The surface this binder covers, on a nucleotidyltransferase from Acinetobacter, is built around two exposed β-strand edges, one near the N-terminus and one a little further along the chain. Both offer backbone hydrogen bonds, and around them lie aromatic and aliphatic side chains mixed with a few acidic ones. Every structure and outcome here is computed, and nothing has been measured.

Target sequence: MDGDFDFVSYDLDKMFGLLAKSNPTVLEWVRAHIVYFNAFPEWQGFRDGLLERIDYSALYHHYLSLAKGGMKVMQTADNFTYKKVFYSIRGLMSAELATQEQMPELLITDLFAQVNAIDPLRHWAEDYLEIKKQQKEKVQLPEAEQATILNLLEHKIEQLAEKSMQKADRRASLETYLTDYSRHLKQHYYQ

Starting 64-residue minibinder: RIRIHYITDGGKIIFIIKVPNPSDKSSISIEEIKSVIKPLLAERLSVKELEKALKERLKELLKR

Backbone model:
Amino acid sequence: MDGDFDFVSYDLDKMFGLLAKSNPTVLEWVRAHIVYFNAFPEWQGFRDGLLERIDYSALYHHYLSLAKGGMKVMQTADNFTYKKVFYSIRGLMSAELATQEQMPELLITDLFAQVNAIDPLRHWAEDYLEIKKQQKEKVQLPEAEQATILNLLEHKIEQLAEKSMQKADRRASLETYLTDYSRHLKQHYYQ
Amino acid sequence: RIRIHYITDGGKIIFIIKVPNPSDKSSISIEEIKSVIKPLLAERLSVKELEKALKERLKELLKR
Repeated sequence: MDGDFDFVSYDLDKMFGLLAKSNPTVLEWVRAHIVYFNAFPEWQGFRDGLLERIDYSALYHHYLSLAKGGMKVMQTADNFTYKKVFYSIRGLMSAELATQEQMPELLITDLFAQVNAIDPLRHWAEDYLEIKKQQKEKVQLPEAEQATILNLLEHKIEQLAEKSMQKADRRASLETYLTDYSRHLKQHYYQ
Repeated sequence: RIRIHYITDGGKIIFIIKVPNPSDKSSISIEEIKSVIKPLLAERLSVKELEKALKERLKELLKR
């Protein structure tokens, strides 16, 4: 009956707590392309300051974990679909961009432009868009193709592990920024 | 399915956004959604009342 609409919300304190943990979902909210209503004080300055202080090491681990989790799920019965392969690839592309201290773009064609043109996972993901247009994204891959794509995914994971994120730990700067900004808002917003 | 995200502070909605969803095929324009939201915010509704009213108004738009 009411399946056409869904609402997701956070209070401000929870939003800041998730941002301090580099939660990728809440980061997408901060970067949203469509804003219907904005009474958030000093939004643009907050957003710009946050984006300069992203903890890319934490973000990398979030995306890598999501991709590995998706790979595990798709190997269970009846789950090796084009859609699940695509989202695992998207997670690995996003993890790779985090190793380069780049925020992954939200729109898929912009995301492709950020990734190496000869990456076979990018090529696979580009072909997926046609499958989605044909409404075949929930179709399972043939068994022979399953082995091939798993090898590509695991090879990508090995490449990412060699890059190491040890040199960029920005967690303390991010946490300080969010704490200071939260105090600033409470002093000016509630007064 | 259209998913709308919002942020609250002190029981008031301070931010309403849409995060891109690849499966979103809605024909409702951004301006149509804003025109529904604006008067509802003026009615001093609770968050739950706003969600209900917004669903009802947007459902009417989809029937057009």

The binder's first strand pairs with the target from Asp4 to Leu12, and its second from Ile34 to Phe40. Two binder helices cover the target's Phe5, Phe7, Tyr36 and Phe37. Each mutant is made from the running best, initially this design.

## I16L

Binder Ile16, in the second strand, meets target Tyr36 and Phe37 through both backbone hydrogen bonds and packing. Would I16L be preferred over the running best?

Result: No, neither is predicted to bind better, so Ile16 stays. Leucine keeps the backbone pairing and gives up the packing against Phe37, at no apparent cost.

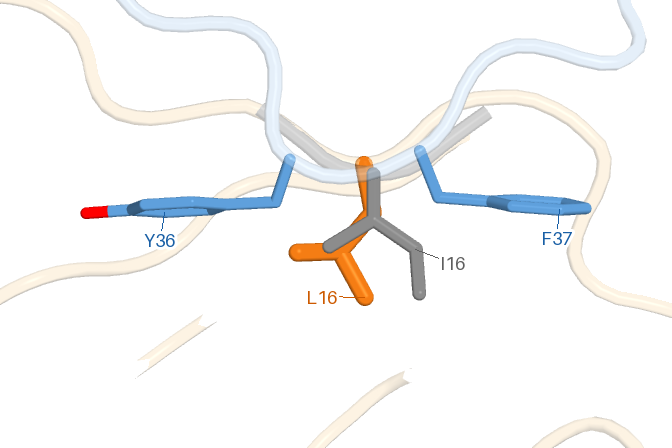
I16L beside target Tyr36 and Phe37, with the old side chain gray, the new one orange and target residues blue. In every panel, a dashed line is a polar contact in that particular model; some don't hold up in repeat predictions, and the text doesn't count them.

## I13L+P20G

Binder Ile13, in the second strand, only grazes target Phe37, while Pro20, in the following loop, rests on target Leu106 and Leu107. Is I13L+P20G a neutral change?

Result: No, it is predicted to be detrimental and is dropped. The mutant cannot be placed reliably on the target, so its contacts are unknown. Glycine may loosen the loop, but the two edits cannot be judged separately.

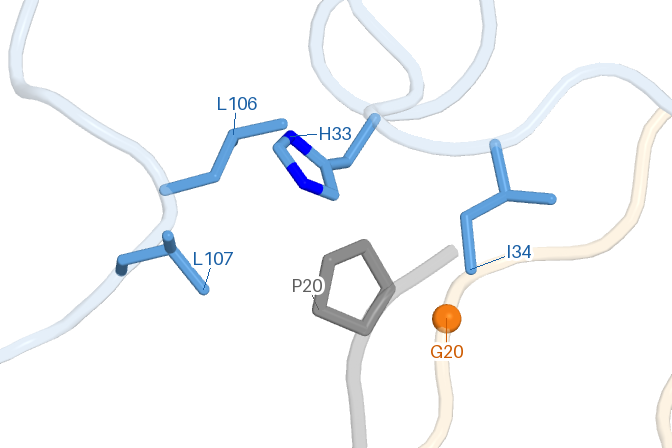
P20G with target His33, Ile34, Leu106 and Leu107.

## I16V

This edit trims a carbon from binder Ile16, where it lies against target Tyr36 and Phe37. Is the I16V mutant a stronger binder?

Result: No, it is expected to bind about as well, and the starting design stands. Valine keeps the same pairing and packing partners.

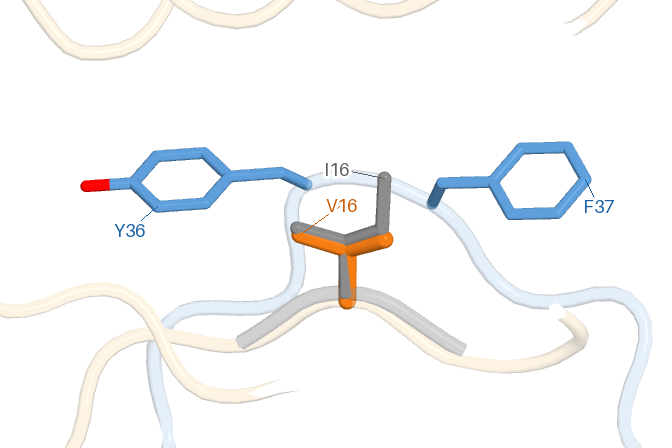
I16V with target Tyr36 and Phe37.

## H5R

Binder His5, in the first strand, lies against target Val8 and Trp29. Does H5R strengthen the binder's hold?

Result: Yes, it strengthens predicted binding and becomes the running best. Arginine keeps both contacts and adds a salt bridge to target Asp6 and a hydrogen bond to that residue's backbone, while binder Arg3 loses its own bridge to Asp6. Arginine probably suits the site because its long stem can pack while its charged tip reaches the acid.

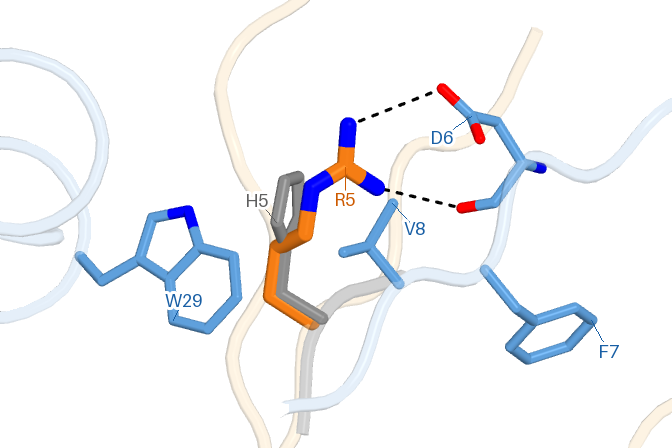
H5R with target Asp6, Phe7, Val8 and Trp29.

## R5E+I16F

These edits reverse the charge of binder Arg5, the partner of target Asp6, and enlarge binder Ile16 beside target Tyr36 and Phe37. Does R5E+I16F cost us anything?

Result: Yes, some predicted binding is lost, and neither edit is kept. Glu5 still touches target Trp29 but lets go of Asp6 and Val8, whereas Phe16 retains isoleucine's partners. Placing an acid near an acid is a likely cause, though the phenylalanine may contribute.

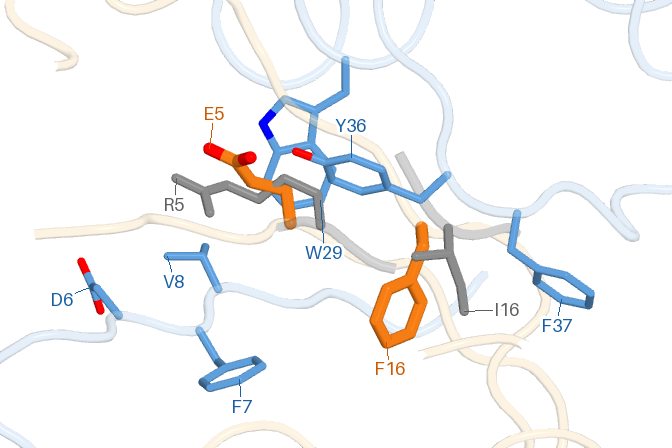
R5E+I16F with target Asp6, Val8, Trp29, Tyr36 and Phe37.

## K18F

Binder Lys18, in the second strand, pairs with the backbone of target Ile34 and lies along Ile34 and Tyr36. If we introduce K18F, what happens to binding?

Result: Predicted binding decreases sharply, so Lys18 stays. Phenylalanine has the same partners, and the contacts do not readily explain so large a drop. The site may need a flexible side chain with a polar tip.

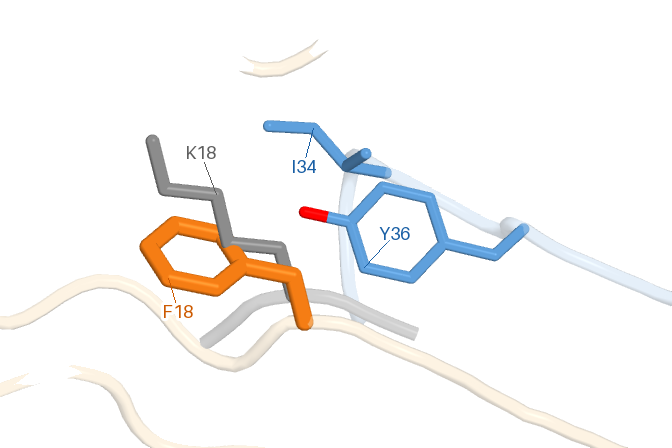
K18F with target Ile34 and Tyr36.

## I16V alongside Arg5

Binder Ile16 still sits against target Tyr36 and Phe37, but the running best now carries Arg5. Would I16V be preferred in this setting?

Result: Yes, it is predicted to bind better and is carried forward. Valine's own partners are unchanged. Binder Ile7 gains target Tyr10, and binder Phe15 shifts from target Val35 to Phe40. Since this edit was neutral earlier, the gain may reflect a subtle resettling that depends on the surrounding sequence.

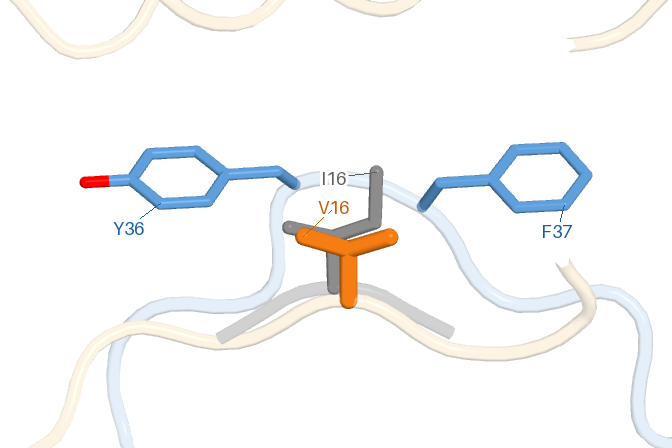
I16V with target Tyr36 and Phe37.

## I2M+I4V

In the binder's first strand, Ile2 touches target Phe5, and Ile4 touches target Phe7 and Tyr36. Is I2M+I4V neutral for binding?

Result: No, it is computed to be detrimental, and both isoleucines stay. The backbone pairing survives, but Val4 no longer reaches Tyr36, which Met2 now touches. A flexible methionine may be a poor substitute for that packing, although either edit could be responsible.

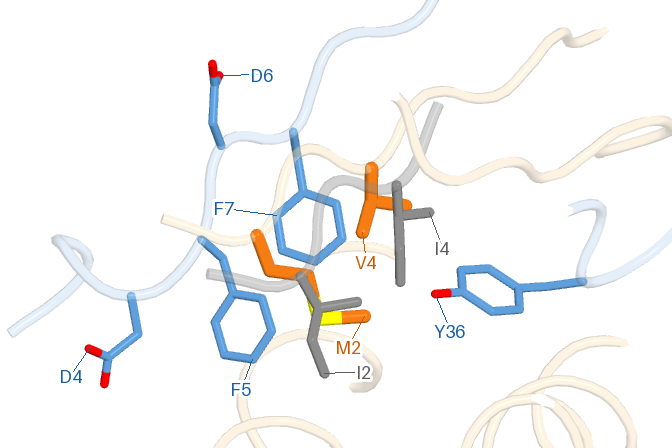
I2M+I4V with target Asp4, Phe5, Asp6, Phe7 and Tyr36.

## I17V+I30D

Binder Ile17, in the second strand, nestles among target Trp29, Ala32 and Val35. Binder Ile30, in the first helix, leans on target Ile34 and Tyr36. Is I17V+I30D a stronger binder?

Result: Yes, it is predicted to be stronger, and both edits are kept. Each new residue retains the old partners, and Asp30 adds a hydrogen bond to Tyr36. Binder Phe15 also reaches target Trp29. A polar partner for the tyrosine may help, but neither edit is tested alone.

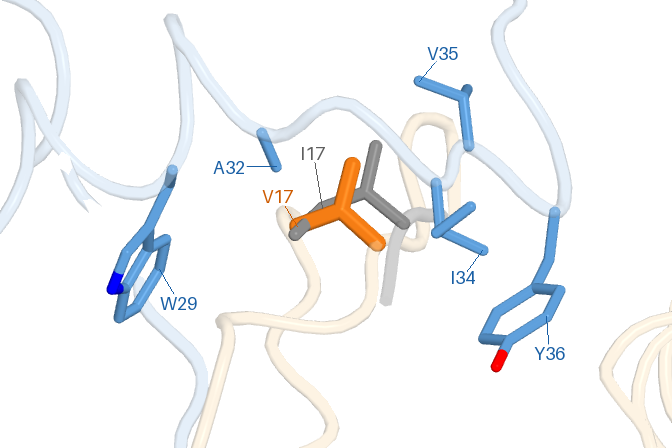
I17V with target Trp29, Ala32, Ile34, Val35 and Tyr36.

## F15S

Binder Phe15, in the second strand, sits among target Trp29, Asn38, Phe40 and Trp43. Does F15S strengthen the hold on the target?

Result: No, modelled binding gets weaker, so Phe15 stays. Serine makes a hydrogen bond to the backbone of target Phe37 but packs only against Phe40. That bond probably cannot replace a large ring buried in an aromatic patch.

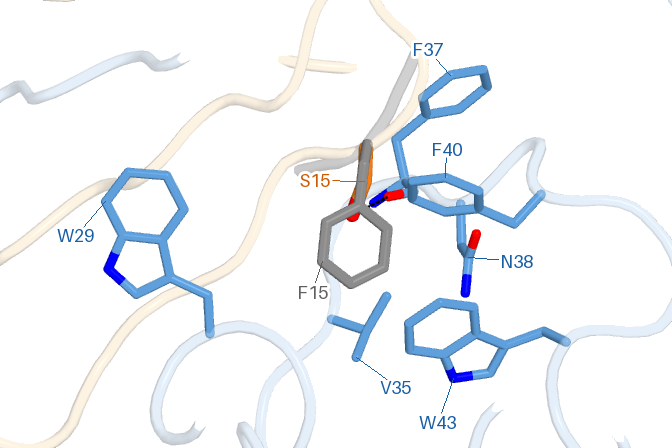
F15S with target Trp29, Phe37, Asn38, Phe40 and Trp43.

## Y6F+K18Q+P22D

Binder Tyr6, in the first strand, touches target Ser9, and binder Lys18 lies along target Ile34 and Tyr36. The binder's loop residue Pro22 just brushes target Ile108. Does Y6F+K18Q+P22D cost any binding?

Result: No, it gains predicted binding and becomes the running best. Phe6 adds packing against target Phe7, and Gln18 hydrogen-bonds to Tyr36 as binder Asp30 stops doing so. Asp22 settles against Ile108, bonds to its backbone and forms a salt bridge with target Arg90. Binder Arg3 also bridges to target Asp6 and Glu28. The new loop anchor is a plausible explanation, but the credit belongs to the set.

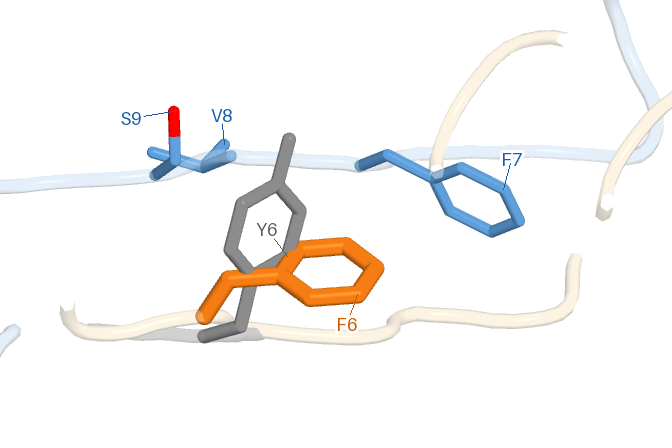
Y6F with target Phe7, Val8 and Ser9.

## R1A

Arg1, at the binder's N-terminus, bonds to the backbone of target Gly3 and touches target Asp4 and Asp6. What happens to binding with R1A?

Result: Predicted binding stays put, and Arg1 remains. Alanine makes almost no contact with this stretch, which suggests that these terminal interactions contribute little.

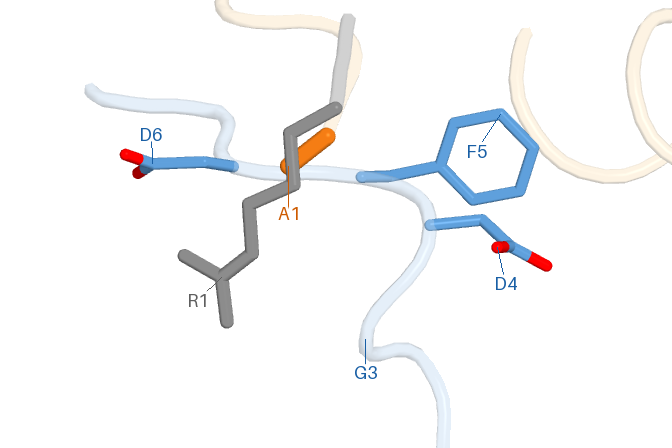
R1A with target Gly3, Asp4, Phe5 and Asp6.

## K59L

Binder Lys59, in the second helix, touches target Met1 and Phe5 and forms a salt bridge with target Asp2. Would K59L be preferred over the running best?

Result: No, neither is expected to bind better, so Lys59 stays. Leucine keeps the packing without the bridge. A charge pair at the rim, probably exposed to water, appears to be worth little.

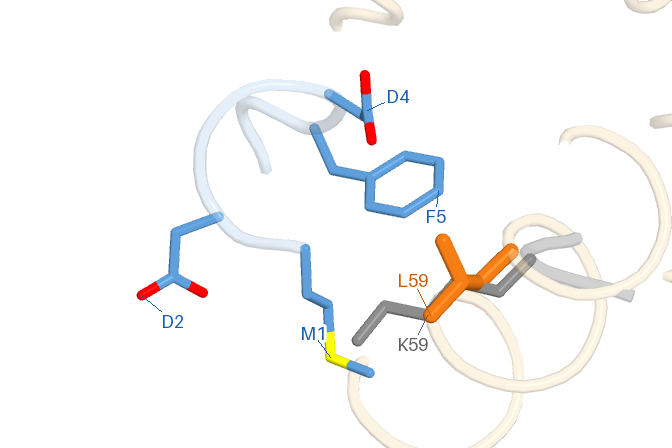
K59L with target Met1, Asp2, Asp4 and Phe5.

## R1H+K59R

Binder Arg1 and Lys59 both meet the target's N-terminal stretch, bonding to Gly3 and Asp2 respectively. Is R1H+K59R a neutral change?

Result: Yes, it is predicted to be neutral, and the running best is unchanged. His1 keeps the bond to Gly3, and Arg59 keeps the bridge to Asp2 and the contact with target Phe5. Both positions again look tolerant.

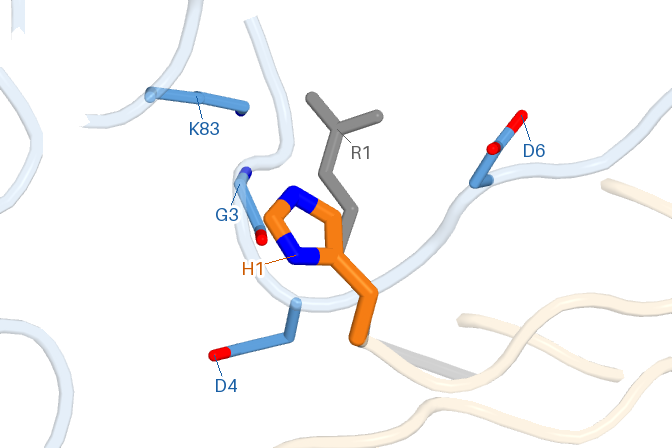
R1H with target Gly3, Asp4, Asp6 and Lys83.

## V16F+V36A+V47K

Binder Val16 lies against target Tyr36 and Phe37. In the binder's helices, Val36 has no lasting target contact and Val47 touches target Ser9. Is V16F+V36A+V47K a stronger binder?

Result: No, it is predicted to be weaker and is set aside. Phe16 keeps its backbone pairing but stops packing against Phe37, Ala36 stays clear of the target, and Lys47 adds a bond to the Ser9 backbone. Leu16 lost the same packing without penalty, so the ring's bulk or an effect on the helices is a likelier cause.

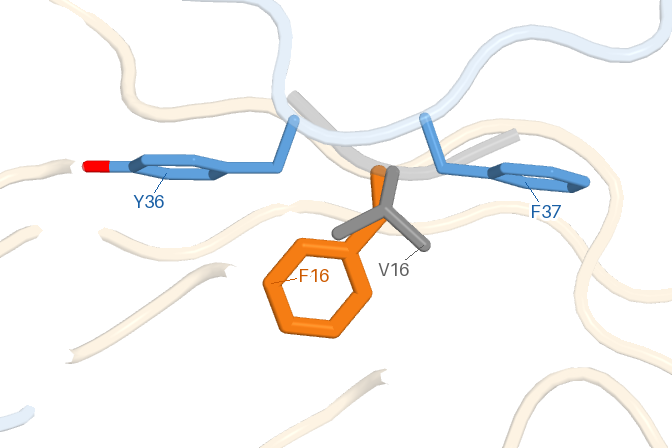
V16F with target Tyr36 and Phe37.

## R5I

Binder Arg5 holds target Asp6 by both side chain and backbone, and lies across target Val8 and Trp29. Does R5I strengthen the binder's hold?

Result: No, predicted binding gets much weaker, so Arg5 stays. Isoleucine keeps the packing but loses the bonds to Asp6. Elsewhere, binder Arg3 loses its bridge to target Glu28, and binder Asp9 sits near the like charges of target Asp11 and Asp13. Together with the histidine and glutamate versions, this suggests that arginine's charged tip is what sets it apart.

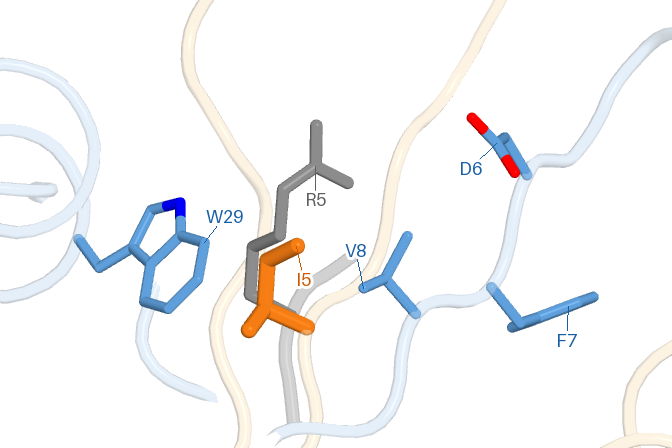
R5I with target Asp6, Phe7, Val8 and Trp29.

## What this target wants

The best design overall carries H5R+Y6F+I16V+I17V+K18Q+P22D+I30D. Its interface is modelled with confidence, and it is predicted to bind far better than the start.

Final sequence: RIRIRFITDGGKIIFVVQVPNDSDKSSISDEEIKSVIKPLLAERLSVKELEKALKERLKELLKR

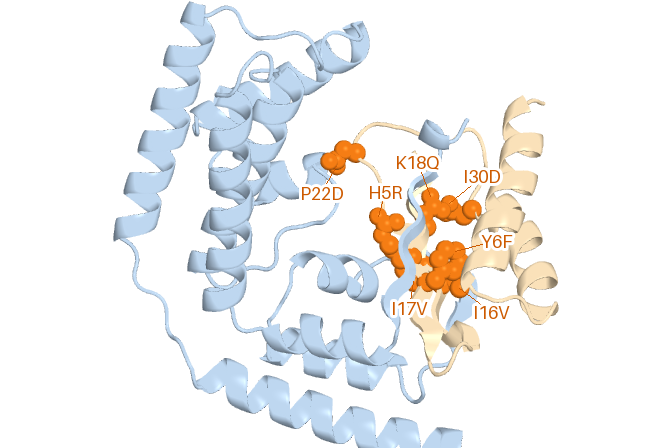
The final complex, with the target pale blue, the binder pale orange and side chains that differ from the start as orange spheres.

The predictions favor a binder that pairs a strand with each target edge and covers the nearby aromatic rings. The clearest side-chain preferences are arginine at binder position 5, reaching target Asp6, and phenylalanine at 15, filling the patch around target Phe40 and Trp43. Aliphatic residues suit binder positions 16 and 17, with valine at 16 favored once Arg5 is present. Binder Ile2, Ile4 and Pro20 look worth keeping, though each was changed only alongside another edit.

Beside target Ile34 and Tyr36, the predictions favor a flexible, polar-tipped lysine or glutamine at binder position 18. The binder's Phe6, Asp30 and Asp22, which faces target Arg90, are supported only as parts of combinations, while positions 1 and 59 tolerate every replacement tried. The predictions argue against a purely hydrophobic or acidic residue at 5, a small polar one at 15, an aromatic ring at 18 and, less certainly, a bulky ring at 16.